The target is a PD(D/E)XK endonuclease domain-containing protein.

Target sequence: MKKSKDLLGLAAEYAVASELCKRNIYAQLTLGQRKRTDILVETEKAMLRIQVKGKQGKEWPFIKEISDIIVFVDFENKEENERPDFYILTADDLKKVLNIERKKQGYPPDIRPDMIKDYKEKWDKITTLVI

Starting binder sequence: SLSEEEVKKRMSALGDKLEEKYKDEFKKNEAIRELMYTMIDFLFAKSEEEKRKLYEKNLEIAKEHLPEVYEIFESVQ

In silico complex, binder last:
Amino acid sequence: MKKSKDLLGLAAEYAVASELCKRNIYAQLTLGQRKRTDILVETEKAMLRIQVKGKQGKEWPFIKEISDIIVFVDFENKEENERPDFYILTADDLKKVLNIERKKQGYPPDIRPDMIKDYKEKWDKITTLVI
Amino acid sequence: SLSEEEVKKRMSALGDKLEEKYKDEFKKNEAIRELMYTMIDFLFAKSEEEKRKLYEKNLEIAKEHLPEVYEIFESVQ
Repeated sequence: MKKSKDLLGLAAEYAVASELCKRNIYAQLTLGQRKRTDILVETEKAMLRIQVKGKQGKEWPFIKEISDIIVFVDFENKEENERPDFYILTADDLKKVLNIERKKQGYPPDIRPDMIKDYKEKWDKITTLVI
Repeated sequence: SLSEEEVKKRMSALGDKLEEKYKDEFKKNEAIRELMYTMIDFLFAKSEEEKRKLYEKNLEIAKEHLPEVYEIFESVQ
């Protein structure tokens, strides 16, 4: 059953926050005047902003902002009791992925799982930044 | 002339419009594709000078090929 876009986004954010908490990282969802939220994680030097994008269809939505870390969460073909797939990218990782895709002419800049498969479960990209 | 904040606002409005009205046109319309990739370059640009160049590039593409999109840049003023 398809989820609403708003609830899908929340589900993705909570799923990422849960995974961070399981790794002993205090993860806090931000509240703003808009529905969009980021996850904030305190490091010794600064507050790390983690952007989360969820999907249940073939592609994640077009990227309109850059954060320190982006986590793509895939609910496609998952039952309600199944853990989604997680892909963890830095801003530099995302830039590399998009540059490769750009060279394939005719593809949109939306993100597909095949573009980011090497980043699956790379939580160390976050955990190595935390004190 | 335009502030860094105003340039960012206009590029963000363009992104919203592209997602809303044109996301299925990406493969069919080279101008839409170029606008989207230039916006991505804008997000990763390191300097204000580079950001302004990319904004001006998108303004020119829109003016020539996509008058409805060009109006976004005019209306944000």

All structures and binding effects described here are computed, and none has been measured.

## Step 1: p.Lys27Met

The substitution p.Lys27Met is predicted to be neutral. In this binder loop, lysine and methionine both rest against target Gly106, which suggests that the contact does not need a positive charge. The parent sequence, meaning the best design so far, remains the starting binder.

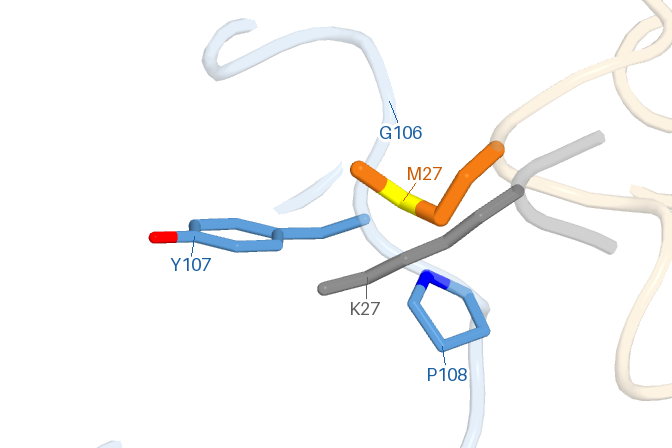
Binder p.Lys27Met near target Gly106, Tyr107 and Pro108, with the old side chain gray, the new one orange and target residues blue. In every panel, a dashed line is a polar contact in that particular model; some don't hold up in repeat predictions, and the text doesn't count them.

## Step 2: p.Glu34His

With p.Glu34His, predicted binding is weaker. Glu34, in the binder's second helix, only grazes target Arg102, and the histidine variant cannot be placed reliably on the target. Losing a negative charge near that arginine may be the cost, so Glu34 stays.

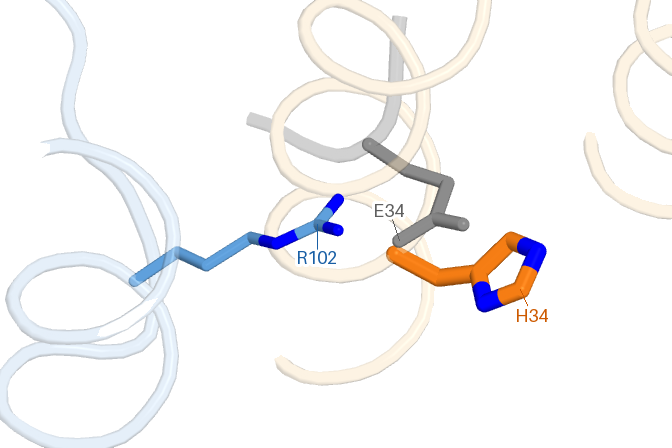
Binder p.Glu34His beside target Arg102.

## Step 3: p.Tyr37Met + p.Leu43Phe

The variant p.Tyr37Met + p.Leu43Phe is expected to be a weaker binder. In the second helix, binder Tyr37 lies against target Arg102 and hydrogen-bonds to the backbone of target Tyr107, while binder Leu43 covers target Ile63 through Ile66. The variant's binding mode is uncertain, and neither substitution can be blamed alone. Both are dropped.

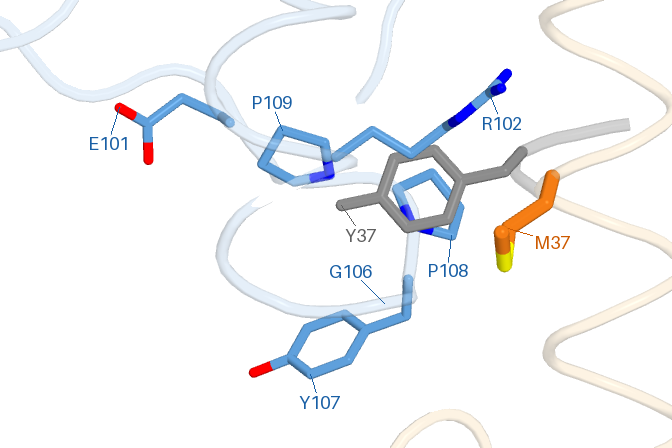
Binder p.Tyr37Met among target Arg102, Tyr107, Pro108 and Pro109.

## Step 4: p.Phe26Met + p.Met36Gln

Together, p.Phe26Met + p.Met36Gln are predicted to be strongly deleterious. Binder loop residue Phe26 lies along target Tyr107, Pro108 and Pro109, and Met36 of the second helix meets target Phe62 and Pro109. No dependable complex emerges for the variant. Removing a ring and adding a polar amide plausibly spoils this largely nonpolar contact, and the parent sequence stands.

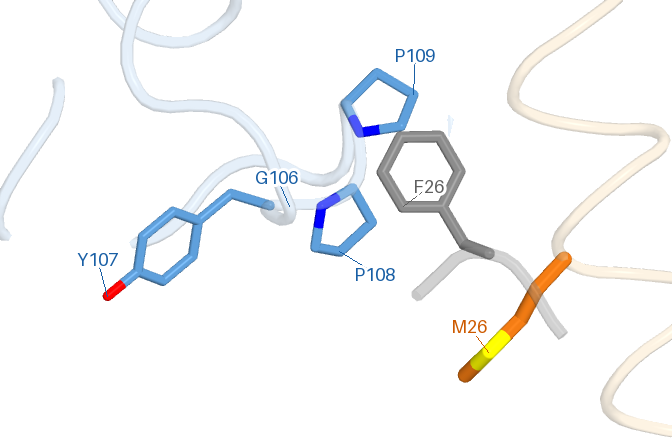
Binder p.Phe26Met near target Tyr107, Pro108 and Pro109, with the variant laid onto the earlier design's pose.

## Step 5: p.Gly15Phe + p.Lys27Gly

Predicted binding is stronger with p.Gly15Phe + p.Lys27Gly. In the binder's first helix, Gly15 hardly reaches target Lys64, whereas phenylalanine settles against both that lysine and target Phe62. Binder Gly27 gives up the loop's contact with target Gly106. The added ring surface is a plausible source of the gain, although neither substitution is tested alone. Both enter the parent sequence.

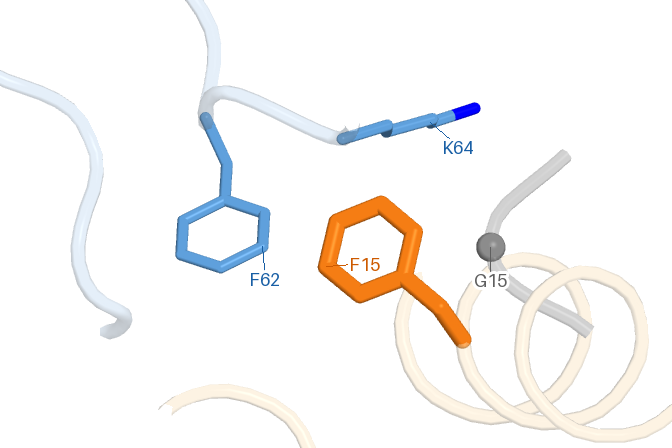
Binder p.Gly15Phe with target Phe62 and Lys64.

## Step 6: p.Tyr37Arg + p.Leu43Glu

The pair p.Tyr37Arg + p.Leu43Glu is expected to give a much weaker binder and is discarded. Beforehand, binder Tyr37 touches target Arg102, and binder Leu43 touches target Lys64 and Ile66. The variant has no trustworthy placement, but two penalties seem possible: arginine brings a like charge toward target Arg102, and glutamate puts a charge against nonpolar target Ile66.

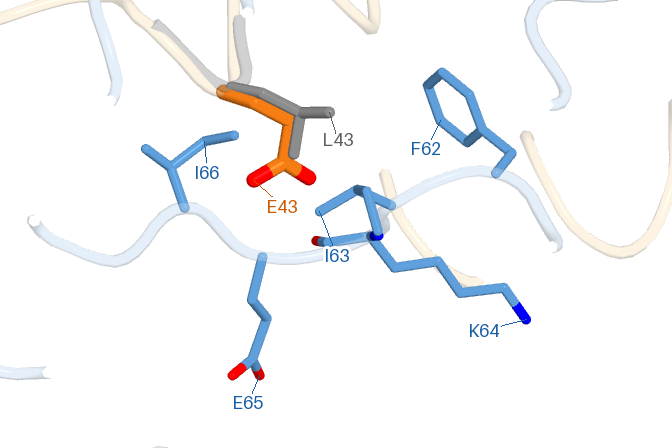
Binder p.Leu43Glu near target Phe62 through Ile66, with the variant superimposed on the earlier design's pose.

## Step 7: p.Asp41Glu

On its own, p.Asp41Glu is predicted to be deleterious. Either acid at this position in the binder's second helix forms a salt bridge with target Arg102, so the contacts do not explain the difference. The longer, more flexible glutamate may be costlier to hold in place. Asp41 is retained.

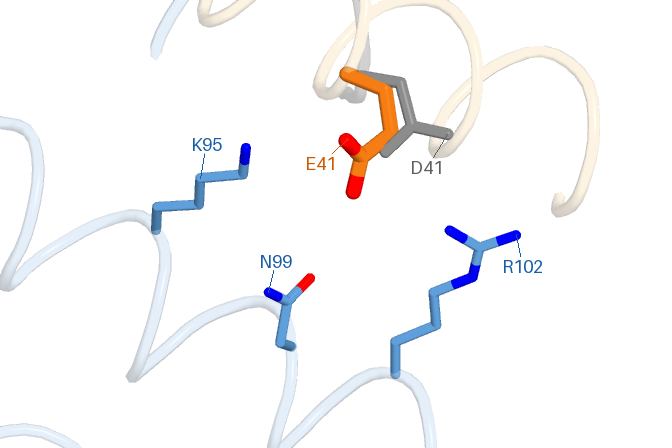
Binder p.Asp41Glu with target Lys95, Asn99 and Arg102.

## Step 8: p.Lys23Glu + p.Leu43Tyr

For p.Lys23Glu + p.Leu43Tyr, predicted binding is weaker. Binder loop residue Lys23 touches target Pro108 and pairs with target Asp110, and glutamate does neither. At binder position 43, tyrosine keeps target Lys64 but loses Ile66.

New contacts appear elsewhere: binder Ser12 hydrogen-bonds to target Lys64, binder Tyr37 gains a backbone hydrogen bond with target Arg102, and binder Phe44 reaches target Phe62. These apparently fail to compensate, and the parent sequence is unchanged.

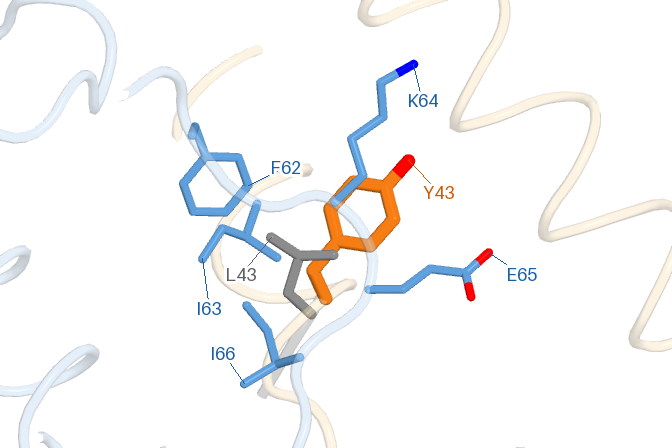
Binder p.Leu43Tyr alongside target Phe62 through Ile66.

## Step 9: p.Asp41Asn

The p.Asp41Asn variant is expected to be a far weaker binder. Asparagine is about the size of aspartate but lacks the charge for a salt bridge with target Arg102, and the modelled complex becomes unreliable. Taken with step 7, this suggests that charge matters most here and length matters too. Binder Asp41 stays.

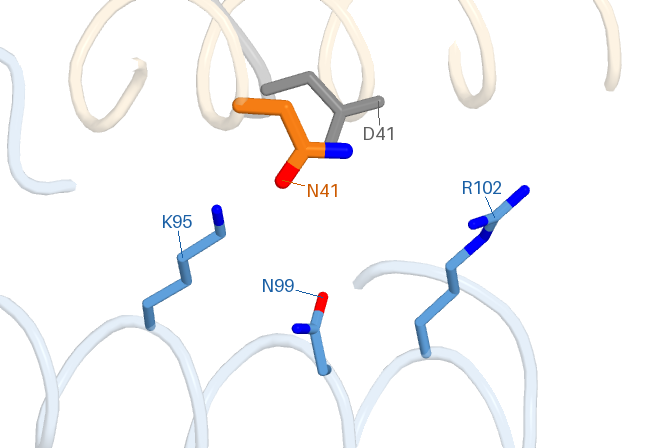
Binder p.Asp41Asn near target Lys95, Asn99 and Arg102.

## Step 10: p.Arg33Val + p.Leu66Phe

The combination p.Arg33Val + p.Leu66Phe is predicted to be beneficial and is carried forward. In the binder's second helix, Arg33 leans on target Gln105, while valine meets target Pro108, a suitable partner for a small nonpolar group. Binder loop position 66 makes no lasting target contact with either residue.

Binder Tyr37 gains target Pro108 and Pro109, and binder Met39 gains target Phe62. Meanwhile, binder Lys23, Phe26 and Phe44 lose target Asp110, Pro108 and Leu98, respectively. The benefit may come from this broader resettling, and it cannot be assigned to one substitution.

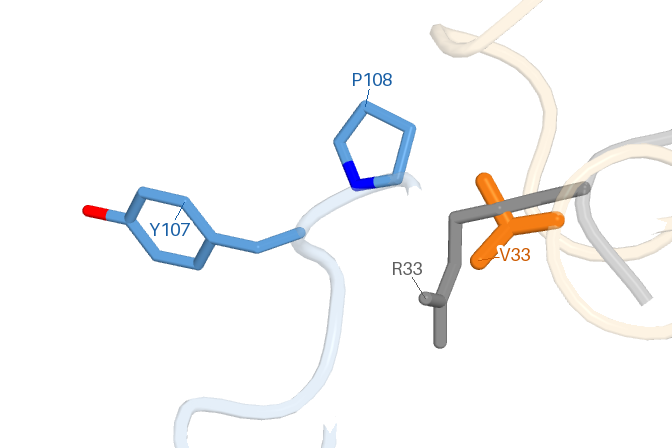
Binder p.Arg33Val near target Tyr107 and Pro108, with the old binder laid onto the new pose.

## Step 11: p.Lys8Glu

Predicted binding weakens with p.Lys8Glu, so the binder keeps Lys8. Neither residue holds a persistent target contact from this first-helix position, which leaves the result without a direct structural explanation. A longer-range effect of reversing the charge is possible.

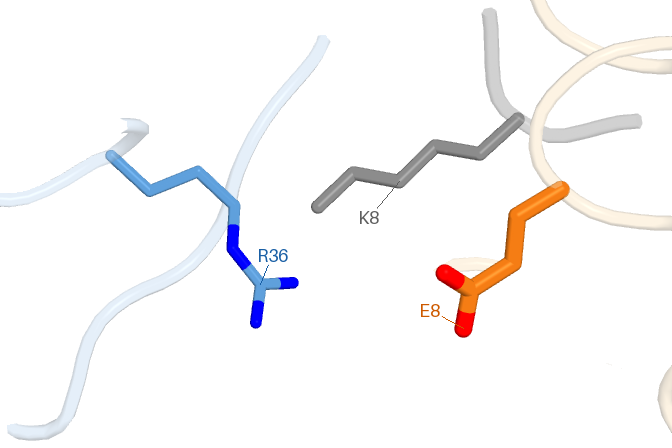
Binder p.Lys8Glu and target Arg36.

## Step 12: p.Lys9Glu + p.Met39Phe

With p.Lys9Glu + p.Met39Phe, the design is expected to be a stronger binder and becomes the parent sequence. In the first helix, binder Lys9 has no stable target partner, while glutamate brushes target Arg36. In the second, binder Met39 touches target Phe62 and Lys64, and phenylalanine keeps only Lys64.

Also lost are the salt bridge from binder Glu19 to target Lys64, the hydrogen bond from binder Tyr37 to target Tyr107, and the contact of binder Ile40 with target Phe62. Better charge matching may help, but the contacts do not readily account for the gain.

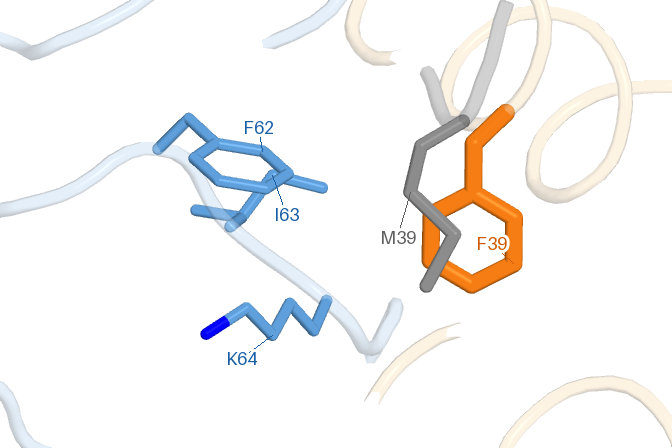
Binder p.Met39Phe beside target Phe62, Ile63 and Lys64.

## Step 13: p.Lys8Leu

The substitution p.Lys8Leu is predicted to be deleterious and is not kept. In the current parent sequence, binder Lys8 lies against target Glu65 and forms a salt bridge with it, whereas leucine contacts target Arg36. Binder Met36, Tyr37 and Phe39 pick up contacts with target Pro108, Tyr107 and Phe62, respectively, without rescuing the variant. Both replacements of Lys8 remove a positive charge, which may be useful even when no salt bridge is modelled.

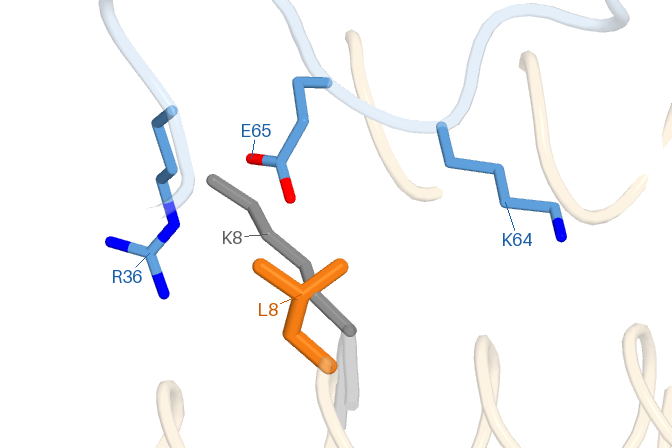
Binder p.Lys8Leu among target Arg36, Lys64 and Glu65.

## Step 14: p.Phe26Asn + p.Phe44Val

Predicted binding is far weaker for p.Phe26Asn + p.Phe44Val. Binder Phe26 now rests on target Phe62, and Phe44 of the second helix sits among target Ile66, Ala91, Leu94 and Lys95. The variant finds no convincing position on the target. Loss of nonpolar surface is a likely cause, though each position's share is unknown. Both phenylalanines remain.

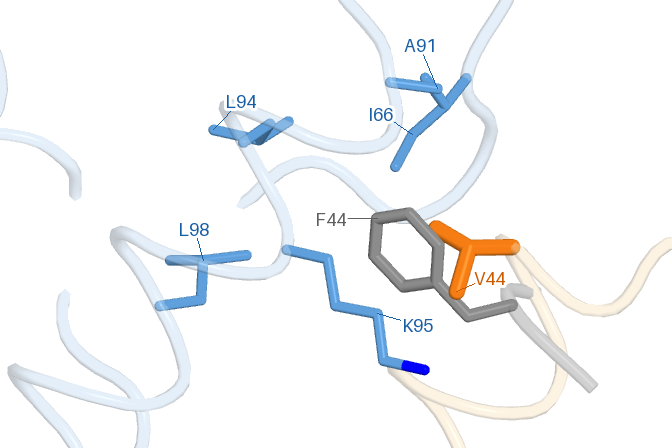
Binder p.Phe44Val with target Ile66, Ala91, Leu94, Lys95 and Leu98.

## Step 15: p.Phe44Tyr

On its own, p.Phe44Tyr is predicted to be beneficial. Tyrosine keeps the contacts with target Ile66, Ala91 and Lys95, gives up Leu94, and adds hydrogen bonds to the backbone of Ala91 and Lys95. Its hydroxyl probably anchors a ring that already fits the site. Binder Tyr37 also regains its hydrogen bond to the backbone of target Tyr107, and binder Leu43 gains target Ile63. Tyr44 joins the parent sequence.

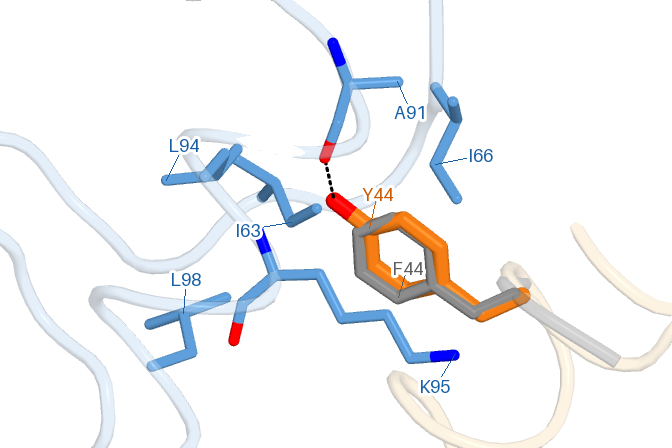
Binder p.Phe44Tyr among target Ile66, Ala91, Leu94 and Lys95.

## Step 16: p.Glu5Trp + p.Ile40Met

The variant p.Glu5Trp + p.Ile40Met is expected to be a much weaker binder and is set aside. In the first helix, binder Glu5 sits near the like charge of target Glu65, while tryptophan finds no consistent partner. In the second, binder Ile40 touches target Leu98 and Pro109, and methionine exchanges Pro109 for target Phe62.

Binder Asp16 gains a salt bridge with target Lys64, and binder Phe39 reaches target Phe62. However, binder Phe26 loses that ring, and binder Leu43 loses target Ile63 and Glu65. The disturbed packing may outweigh any relief of charge repulsion.

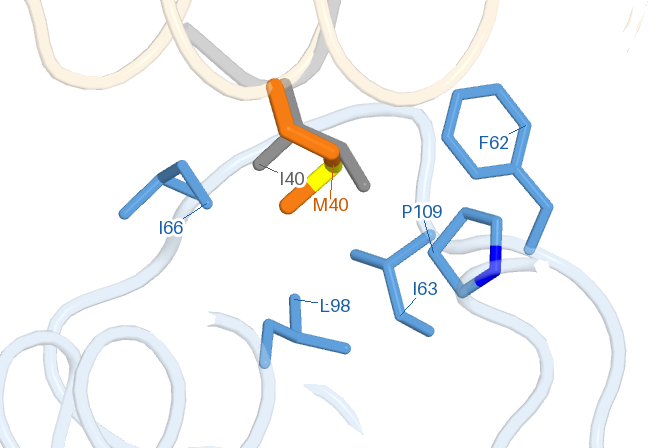
Binder p.Ile40Met near target Phe62, Leu98 and Pro109.

## Step 17: p.Leu43Thr

The single substitution p.Leu43Thr is predicted to be strongly deleterious. Leucine spans target Ile63 through Ile66, but the shorter, more polar threonine reaches only Lys64. Binder Glu9 loses a salt bridge with target Lys35, and binder Phe26 loses target Phe62, although binder Met36, Phe39 and Ile40 gain contacts. Leucine's shape and nonpolar reach seem to suit this loop, consistent with every variant that replaces it. Leu43 stays.

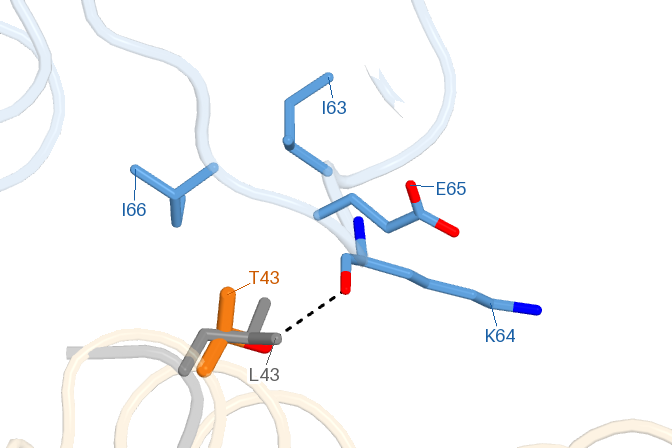
Binder p.Leu43Thr beside target Ile63, Lys64, Glu65 and Ile66.

## Step 18: p.Ser12Gln + p.Tyr44Asp

With p.Ser12Gln + p.Tyr44Asp, predicted binding is much weaker. Binder Ser12, in the first helix, only skims target Arg36 and Lys64, whereas binder Tyr44 supplies ring contacts and hydrogen bonds at target Ala91 and Lys95. The variant's pose is too uncertain to interpret. A short acid probably cannot fill the tyrosine's place, though glutamine may contribute to the loss. Neither is adopted.

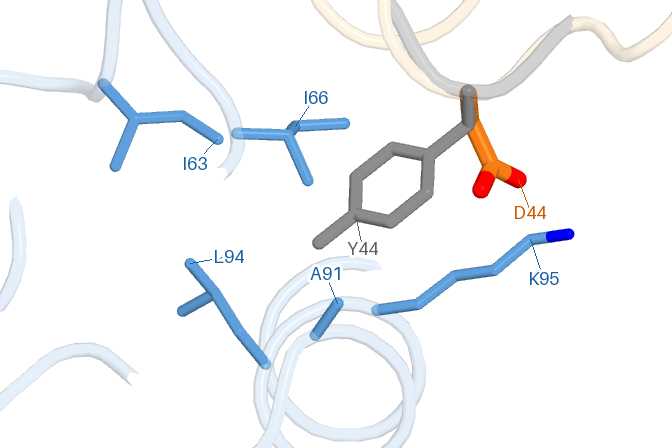
Binder p.Tyr44Asp near target Ile66, Ala91 and Lys95, with the variant overlaid on the earlier design's pose.

## The resulting design

The best design is the parent sequence from step 15, carrying p.Lys9Glu + p.Gly15Phe + p.Lys27Gly + p.Arg33Val + p.Met39Phe + p.Phe44Tyr + p.Leu66Phe. Its interface is modelled with confidence, and it is expected to be a far stronger binder than the starting design.

Final binder sequence: SLSEEEVKERMSALFDKLEEKYKDEFGKNEAIVELMYTFIDFLYAKSEEEKRKLYEKNLEIAKEHFPEVYEIFESVQ

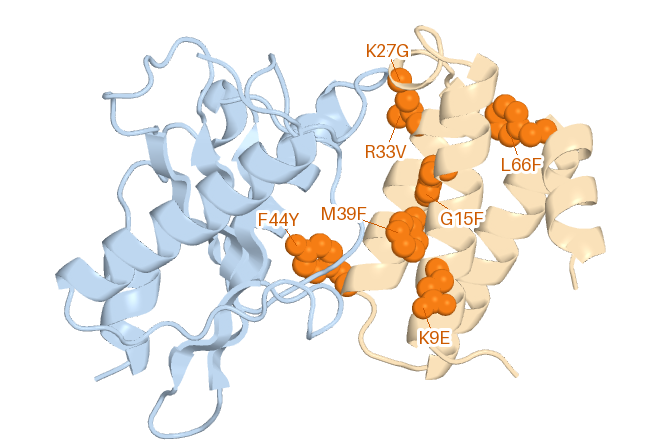
The whole final complex, with the target pale blue, the binder pale orange and side chains that differ from the start as orange spheres.

## What the predictions favor

The binder's second helix carries most of the interface, and single substitutions give the clearest guidance there. The predictions favor a short acid at position 41 facing target Arg102, leucine at 43 against target Ile63 through Ile66, and tyrosine at 44, where it can hydrogen-bond to the backbone of target Ala91 and Lys95. In the first helix, they favor lysine at 8 near target Glu65.

Around target Phe62, Leu98, Pro108 and Pro109, the favored surface is aromatic or nonpolar: binder Phe15, Phe26, Val33, Met36, Tyr37 and Ile40, with binder Phe39 against target Lys64. These preferences are less certain because they come from paired substitutions.

The predictions argue against neutralizing or lengthening binder Asp41, removing the charge of Lys8, or making Leu43 small and polar. Paired substitutions also caution against a ring or an acid at 43, a small side chain at 44, and loss of the rings at 26 and 37.